# Mutating a nanobody against an AraC/XylS-type helix-turn-helix protein

The target is an HTH araC/xylS-type domain-containing protein from Bacteroidota: MTNVIEETILPTILVSDIDNAKREGIYRMSDVQLMQKVYDYILDNLDKPLPTLKELSRIFGTNEYKLKYGFKYLFKTSIYQFYNIKRLKKAHLLIQQTTIQLKEIALMFGFTTYPNFSKAFKKLFGYSPNDIKRKL

The starting binder is a 113-residue nanobody: DVQLVESGGGLVQPGGSLRLSCAASESYLIDHIAAWYRQGPGEQRELVAVISPTDVAFYADSVKGRFTISRDNAKNMVYLLMSNLRPEDTAVYYCNRLFSGPWGQGTQVTVSS

Predicted complex (target, then binder):
Amino acid sequence: MTNVIEETILPTILVSDIDNAKREGIYRMSDVQLMQKVYDYILDNLDKPLPTLKELSRIFGTNEYKLKYGFKYLFKTSIYQFYNIKRLKKAHLLIQQTTIQLKEIALMFGFTTYPNFSKAFKKLFGYSPNDIKRKL
Amino acid sequence: DVQLVESGGGLVQPGGSLRLSCAASESYLIDHIAAWYRQGPGEQRELVAVISPTDVAFYADSVKGRFTISRDNAKNMVYLLMSNLRPEDTAVYYCNRLFSGPWGQGTQVTVSS
């Protein structure tokens, strides 16, 4: 006699979303709120060196696992990549809106050399900082 | 200028359902945690639900199991499906980024017999 095995799909769909969040250190709304505070802190401090995960964990009263995996789970990107993308976007705006020299803009956002800034900028935008039409 | 337009509120009987919509200026909610808040008569604005850019959602205990937040990033829209509504859900509902202003006009939800 053949046995029919019933497979329940619904718990798998719901469990995968909840289990993924828990695996990444996100259990409750207060975890989401905490990661948003980290997000906002980074945006308010783009002109400063990014603290290490250890330093951020002390500042925010959390652990490095949640900062590394929970942040990425909620925002699709790591804290470091988020910081780097946002400082390059802010540099892009400053280039468009001012006549400040490109080397100075790179230094303002913590790039130690212009070639490193230009390489990171080109990787993100697909063109170099020199290609931007600048306002007078 | 940021524009937030909440809609979909109305008068509904207890046990009823409503679907709220939040239309935001292009890109305002993209890459941000979106939230629904509510403010009842004489009360402080309280957080009701949040949803991450990756569709991870969490709820206040008072609405868990009855409300569902969702987002459509292509349309820059956020929704709140409210089911099994109770009189204590009566409030003006607002959407925004989590921990952010400015605020829209909100949409009134009134649950009464």
């Amino acid at each position: 006699m053949t046995n029919v095995i019933e497979e329940t799909i619904l718990p798998t769909i719901l469990v995968s979303d909840i289990d993924n969040a828990k695996r990444e250190g996100i259990y409750r709304m207060s975890d989401v709120q905490l990661m948003q505070k980290v997000y906002d802190y980074i945006l308010d401090n783009l002109d400063k060196p990014l603290p290490t995960l250890k330093e951020l964990s002390r500042i925010f009263g959390t652990n490095e696992y949640k900062l590394k995996y929970g942040f990425k789970y909620l925002f699709k990107t790591s804290i470091y990549q988020f910081y780097n993308i946002k400082r390059l976007k802010k540099a892009h705006l400053l280039i468009q809106q001012t006549t400040i020299q490109l080397k100075e803009i790179a230094l303002m956002f913590g790039f130690t050399t212009y070639p490193n800034f230009s390489k990171a900028f080109k990787k993100l935008f697909g063109y170099s900082p020199n290609d931007i039409k600048r306002k007078l | 200028d940021v524009q937030l337009v909440e809609s979909g509120g109305g008068l509904v009987q207890p046990g009823g359902s409503l679907r709220l919509s939040c239309a935001a200026s292009e890109s305002y909610l993209i890459d941000h945690i979106a939230a629904w808040y509510r403010q009842g008569p004489g009360e402080q604005r309280e957080l009701v639900a949040v949803i991450s850019p990756t569709d991870v959602a969490f709820y206040a205990d008072s609405v868990k199991g009855r409300f569902t937040i969702s987002r459509d990033n292509a349309k820059n829209m956020v929704y709140l499906l409210m089911s099994n509504l109770r009189p204590e859900d009566t409030a003006v509902y607002y959407c925004n980024r989590l921990f952010s202003g400015p605020w829209g006009q909100g949409t009134q939800v009134t649950v009464s017999s």

The site is a largely helical surface where the target's M29, V32, L74 and F75 lie beside its polar Q33, Q36 and Y39. The nanobody meets it with all three CDR loops and its framework residue L47. Numbering runs sequentially along each chain, without an antibody scheme, and all mutations are in the binder.

The structures are models, and every outcome is a prediction drawn from them, not a measurement. Each design is built on the running best and compared with it.

## P53S

What happens when serine replaces proline in CDR2? P53S is a predicted loss. The binder's P53 rests against the target's F75, whereas the serine variant cannot be placed reliably. Serine is more polar and frees the backbone, and either change could unsettle the loop.

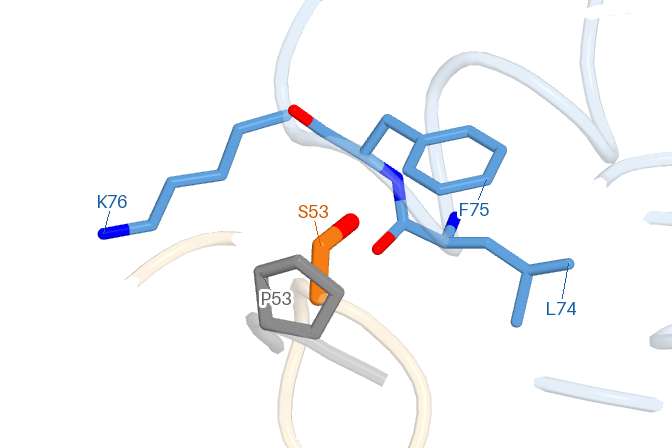
P53S overlaid on the earlier pose near target L74, F75 and K76, with the old side chain gray, the new one orange and target residues blue. Dashes in these pictures mark polar contacts in a single prediction; the text counts only contacts that most of the models share.

## V56T

How does threonine compare with valine in CDR2? V56T is expected to reduce affinity sharply. V56 touches the target's Y73 and L74, and its replacement leaves the binding pose uncertain. Threonine has nearly the same shape, so the likely problem is a hydroxyl facing a nonpolar surface.

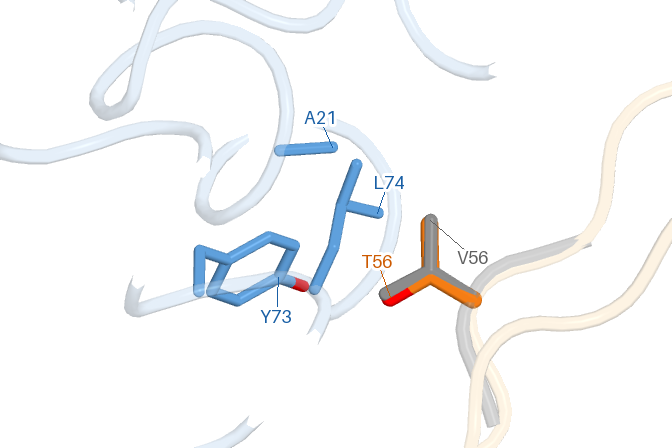
V56T superimposed on the earlier pose, with target A21, Y73 and L74.

## P53L

What does leucine do at position 53? P53L brings a large predicted loss. No dependable model shows what becomes of the contact with target F75. Leucine is hydrophobic, so nonpolar character alone seems unable to replace proline's ring.

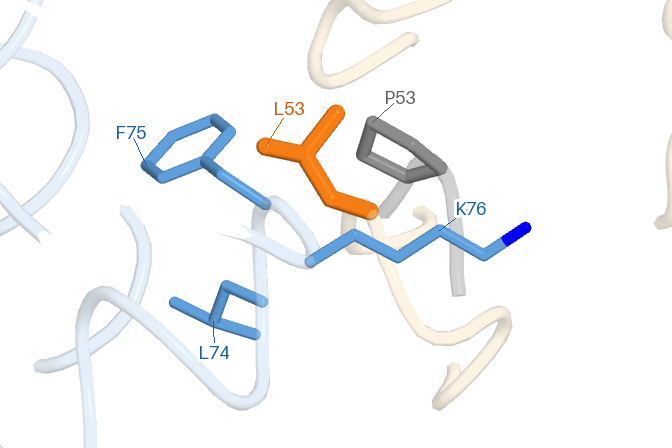
P53L overlaid on the earlier pose beside target L74, F75 and K76.

## S52I

How does the design fare with isoleucine at CDR2 position 52? S52I is expected to hurt badly. The small serine lies against target L74, while the variant finds no convincing placement. A branched side chain may need more room than this spot offers.

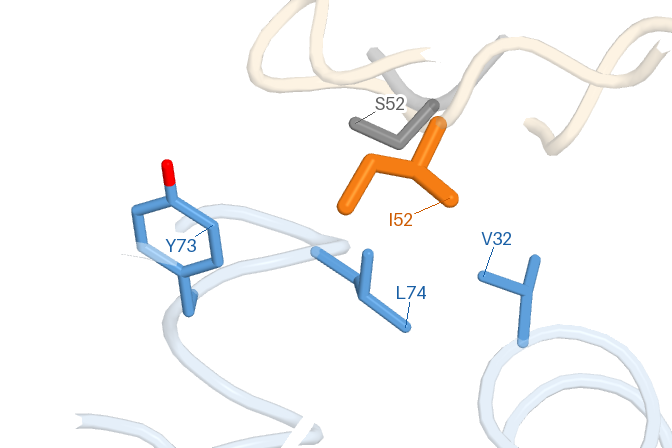
S52I set on the earlier pose, with target V32, Y73 and L74.

## L98V

What follows from shortening a CDR3 leucine? The result of L98V is a predicted loss. L98 reaches V32, Q33 and Q36 along a target helix. The valine variant's pose is doubtful, but its shorter side chain may fail to span that surface.

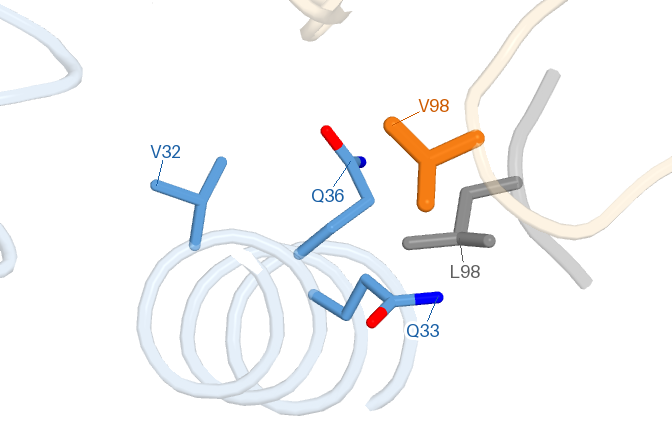
L98V with target V32, Q33 and Q36.

## V50L + L98K

What comes of changing CDR2 and CDR3 together? V50L + L98K is expected to reduce affinity. V50 touches target M29 and V32, and L98 also meets V32. Extra bulk at 50 or a charge at 98 could disturb this hydrophobic cluster. The pose is unresolved, and neither mutation can be blamed individually.

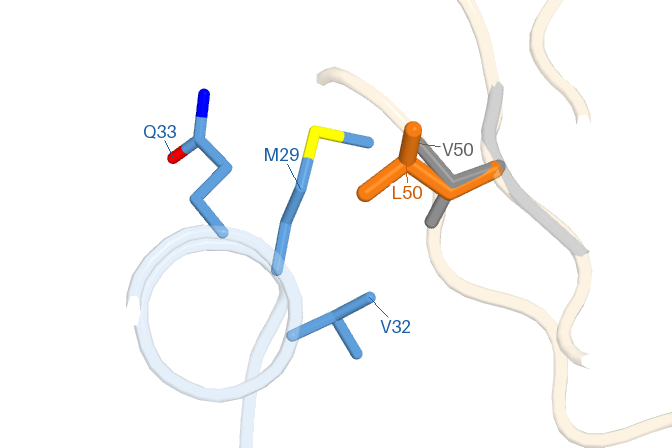
V50L overlaid on the earlier pose near target M29, V32 and Q33.

## F99H

How does histidine compare with phenylalanine in CDR3? F99H gives a large predicted gain and becomes the running best. F99 lies against target Q33, Q36 and K37. H99 keeps Q33 and K37, and the binder shifts its position. A smaller ring that can hydrogen-bond plausibly suits these polar neighbours, though the shift may also contribute.

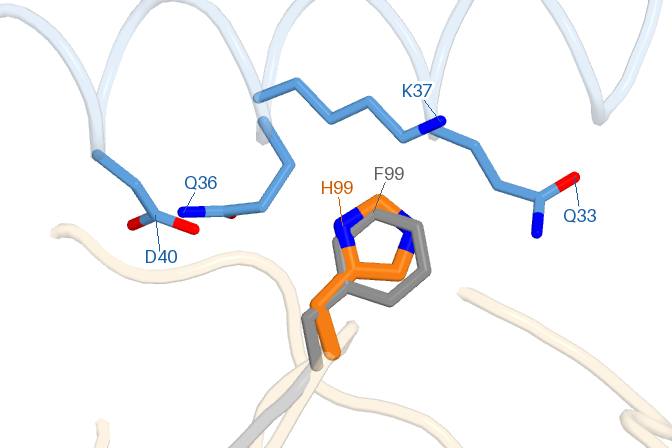
F99H with target Q33, Q36, K37 and D40.

## D31S + T54R

What is the effect of pairing mutations in CDR1 and CDR2? D31S + T54R is expected to hurt considerably. D31 hydrogen-bonds through its backbone to target Y39, and T54 bonds to the backbone of target Y73 and L74. The variant has no trustworthy pose. A long arginine might disrupt T54's close fit and repel target K76, but its effect cannot be separated from that of D31S.

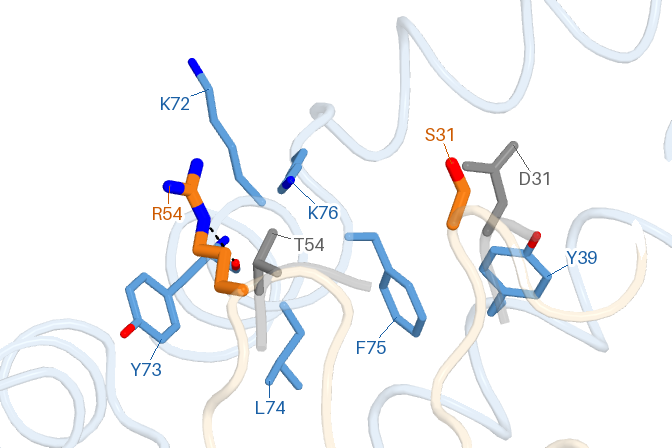
D31S + T54R with target Y39 and the stretch from K72 to K76.

## S52A

What happens when position 52 loses its hydroxyl? S52A is expected to enhance affinity, and the running best now carries it alongside F99H. Alanine keeps serine's contact with target L74. The binder's T54 gains contact with Y73 and a backbone-to-backbone hydrogen bond with L74, and H99 reaches Q36, although V56 lets go of L74. Taken with S52I, this suggests that a small nonpolar residue lets the loop settle against the target.

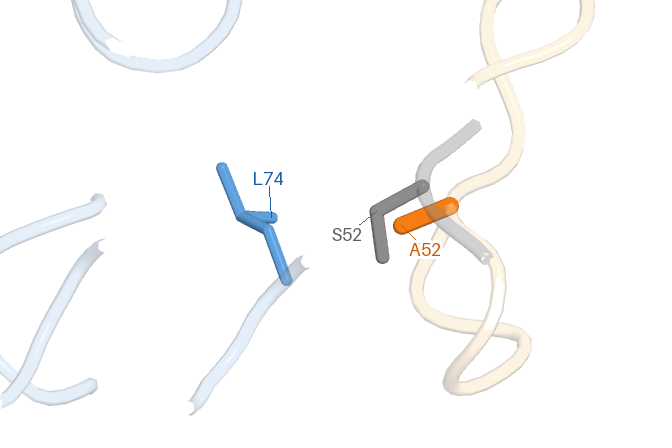
S52A beside target L74.

## Y59D

What does aspartate do at the end of CDR2? Y59D is a predicted loss. Both side chains only graze target M29, and the changes appear elsewhere. The binder's V56 regains L74 and A60 meets M29, but T54 loses its Y73 packing and its backbone-to-backbone bond with L74. A hydrogen bond that the running best makes from H99 to target Q33 also goes. The cost therefore seems indirect.

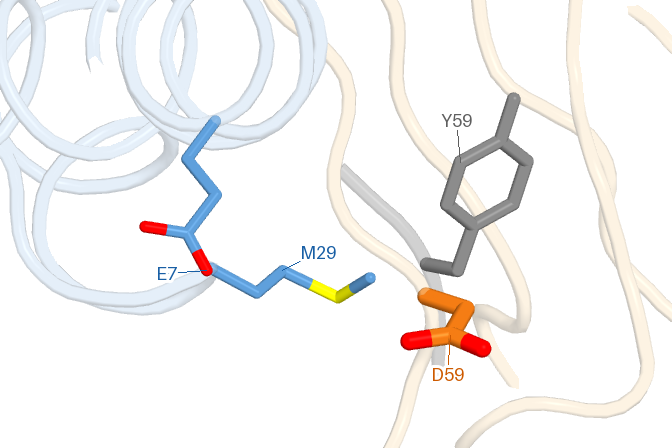
Y59D with target E7 and M29.

## D31P

How does CDR1 respond to a proline? D31P is expected to reduce affinity greatly. The backbone hydrogen bond to target Y39 gives way to a glancing contact, and the binder moves. T54's bonds to L74 and H99's bond to Q33 disappear too. Proline restricts the backbone and has no amide hydrogen, which may explain a disturbance reaching all three loops.

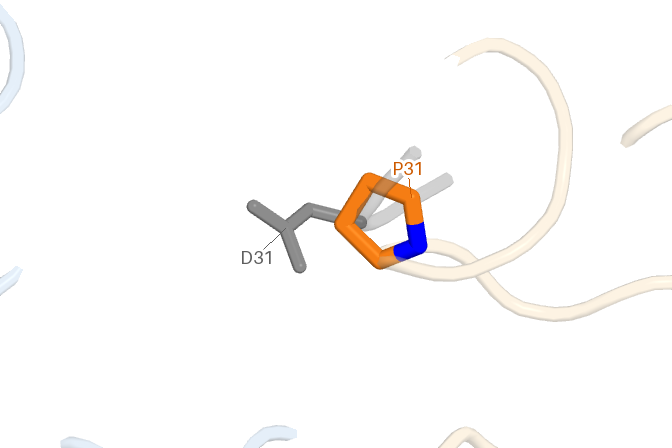
D31P, with no target residue near enough to be drawn.

## T54W

What does tryptophan do at position 54? The predicted loss from T54W is large. Threonine nestles against target Y73, L74 and K76 and bonds to the backbone of the first two. The tryptophan variant cannot be positioned with confidence. Its broad ring lacks threonine's hydroxyl and probably prevents such a close approach.

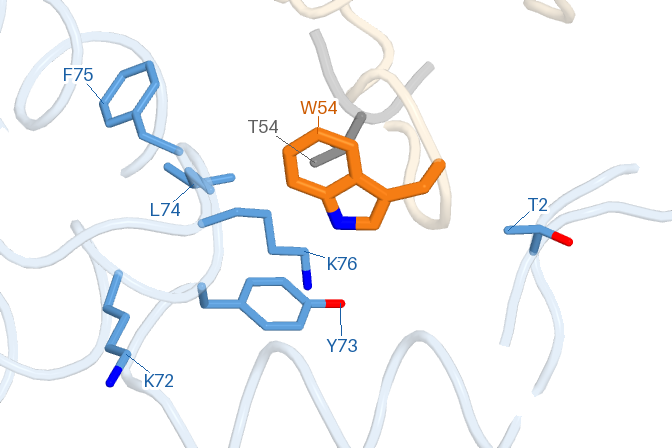
T54W with target T2 and residues K72 to K76.

## P53I

How does isoleucine fare at position 53? P53I is expected to hurt severely. In the running best, proline touches target F75 and K76, but the variant yields no credible arrangement. As with leucine, branched bulk may fit this part of the loop poorly.

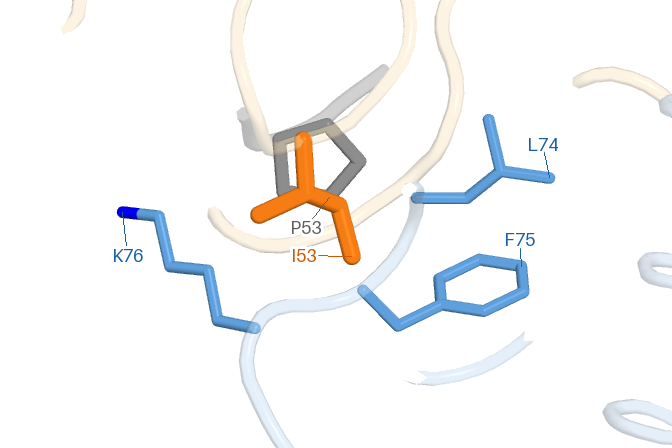
P53I superimposed on the earlier pose, with target L74, F75 and K76.

## P53M

What about an unbranched methionine there? P53M is expected to reduce affinity. M53 retains the contacts with target F75 and K76 and adds a backbone-to-backbone hydrogen bond with L74. However, T54 loses its bonds to L74, and the binder's D31 loses its bond to Y39. The flexible side chain seems to fit, at the cost of the surrounding hydrogen bonds.

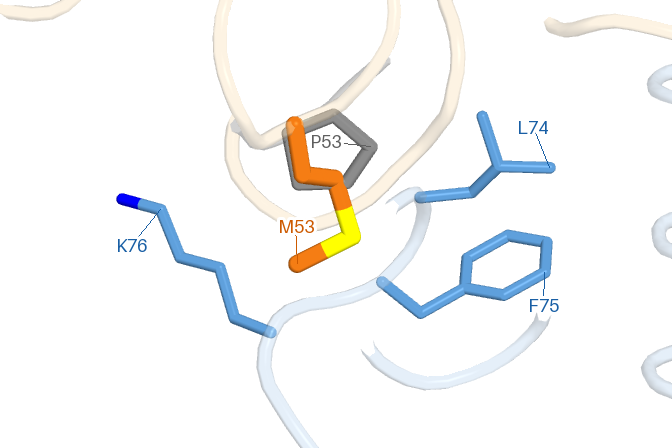
P53M beside target L74, F75 and K76.

## Y59K

What does a positive charge do at position 59? Y59K comes out as a predicted loss. Like tyrosine, lysine only brushes target M29, and the binder's V56 regains L74. These contacts do not explain the outcome.

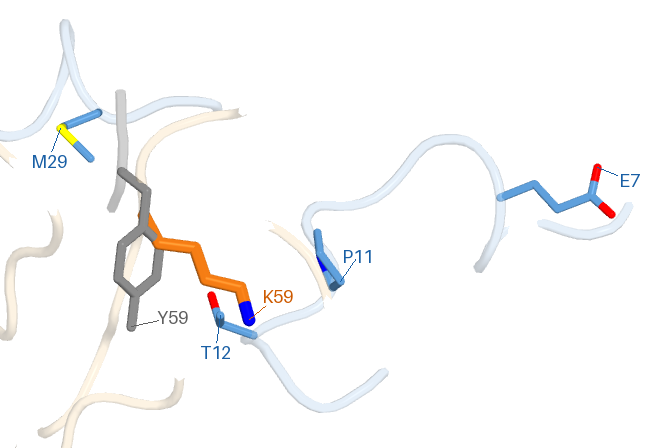
Y59K with target E7, P11, T12 and M29.

## F58M + Y59D

How do two neighbouring CDR2 mutations act together? F58M + Y59D is expected to help, and both join the running best. F58 spreads over target I26, Y27, R28, M29 and V32, while M58 touches only the last three. D59 still just skims M29, and V56 regains L74.

Y59D alone is a predicted loss on the same background, so F58M appears to make the difference, although it is never tried without D59. Methionine may mould to M29 and V32 more easily than a rigid ring, but the contacts alone do not account for the predicted gain.

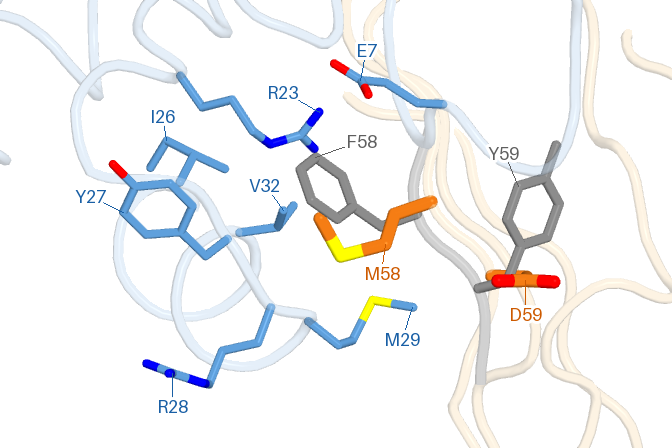
F58M + Y59D with target E7, R23, I26 to M29, and V32.

## V50K

What happens with lysine at CDR2 position 50? V50K produces a large predicted loss. Valine sits against the target's M29 and V32, and the lysine variant has no well-defined pose. A long, charged side chain is probably costly to bury between these nonpolar residues.

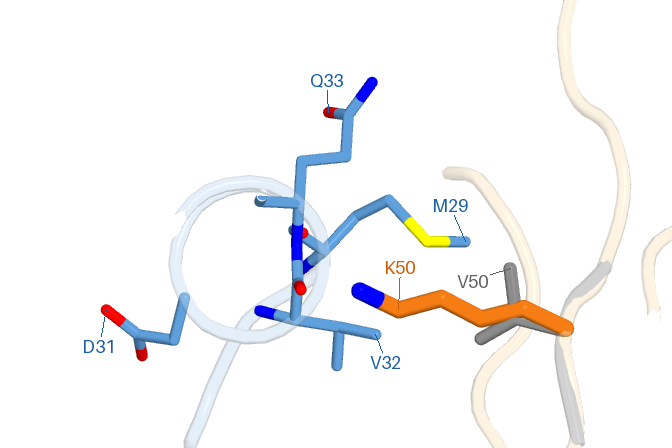
V50K overlaid on the earlier pose near the target's M29, D31, V32 and Q33.

## P53A

How does alanine compare with proline at 53? P53A is expected to hurt. A53 keeps target F75, adds K76 and bonds backbone to backbone with L74. The binder's D31 gains a salt bridge to K76, and its I33 reaches L74. Yet the D31 bond to Y39 and the T54 bonds to L74 vanish, just as with methionine. Small and large replacements all fall short, which suggests that proline matters for the loop shape it imposes.

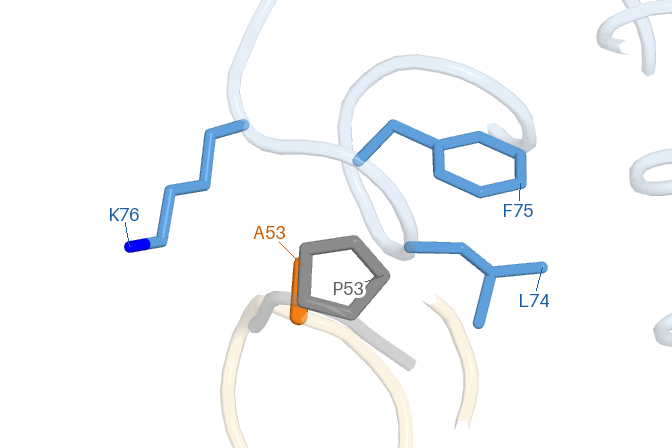
P53A with target L74, F75 and K76.

## The resulting design

The best design carries S52A + F58M + Y59D + F99H, with a confidently modelled interface and a large predicted gain over the start.

Its sequence is: DVQLVESGGGLVQPGGSLRLSCAASESYLIDHIAAWYRQGPGEQRELVAVIAPTDVAMDADSVKGRFTISRDNAKNMVYLLMSNLRPEDTAVYYCNRLHSGPWGQGTQVTVSS

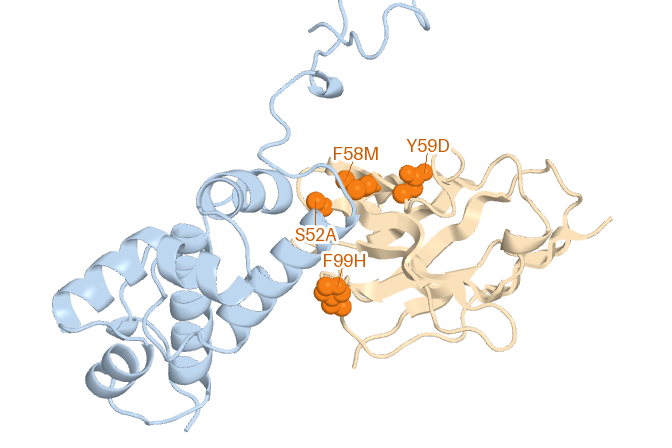
The whole final complex, with the target pale blue, the binder pale orange and the side chains that differ from the start as orange spheres.

## What this target wants from a binder

Around the target's M29 and V32, the predictions favor uncharged, hydrophobic side chains: valine at binder position 50, leucine at 98 and methionine at 58, the last tested only alongside D59. Position 59 makes little contact, and charge there is disfavored unless, as with aspartate, M58 accompanies it.

Along the target's Y73 to K76, they favor a compact CDR2, with alanine at 52, proline at 53, threonine at 54 for hydrogen bonds to the target backbone, and nonpolar valine at 56. At the polar Q33, Q36 and K37, they prefer histidine to phenylalanine at binder position 99. The binder's D31 and H32 hydrogen-bond to target Y39 in both the starting and final models.

The predictions argue against bulk at 52 or 54, replacing P53, a hydroxyl at 56, lysine at 50, a shorter side chain at 98 and proline at 31. Extra contacts are no guarantee of a predicted gain, especially when they displace the hydrogen bonds to the target's L74 and Y39.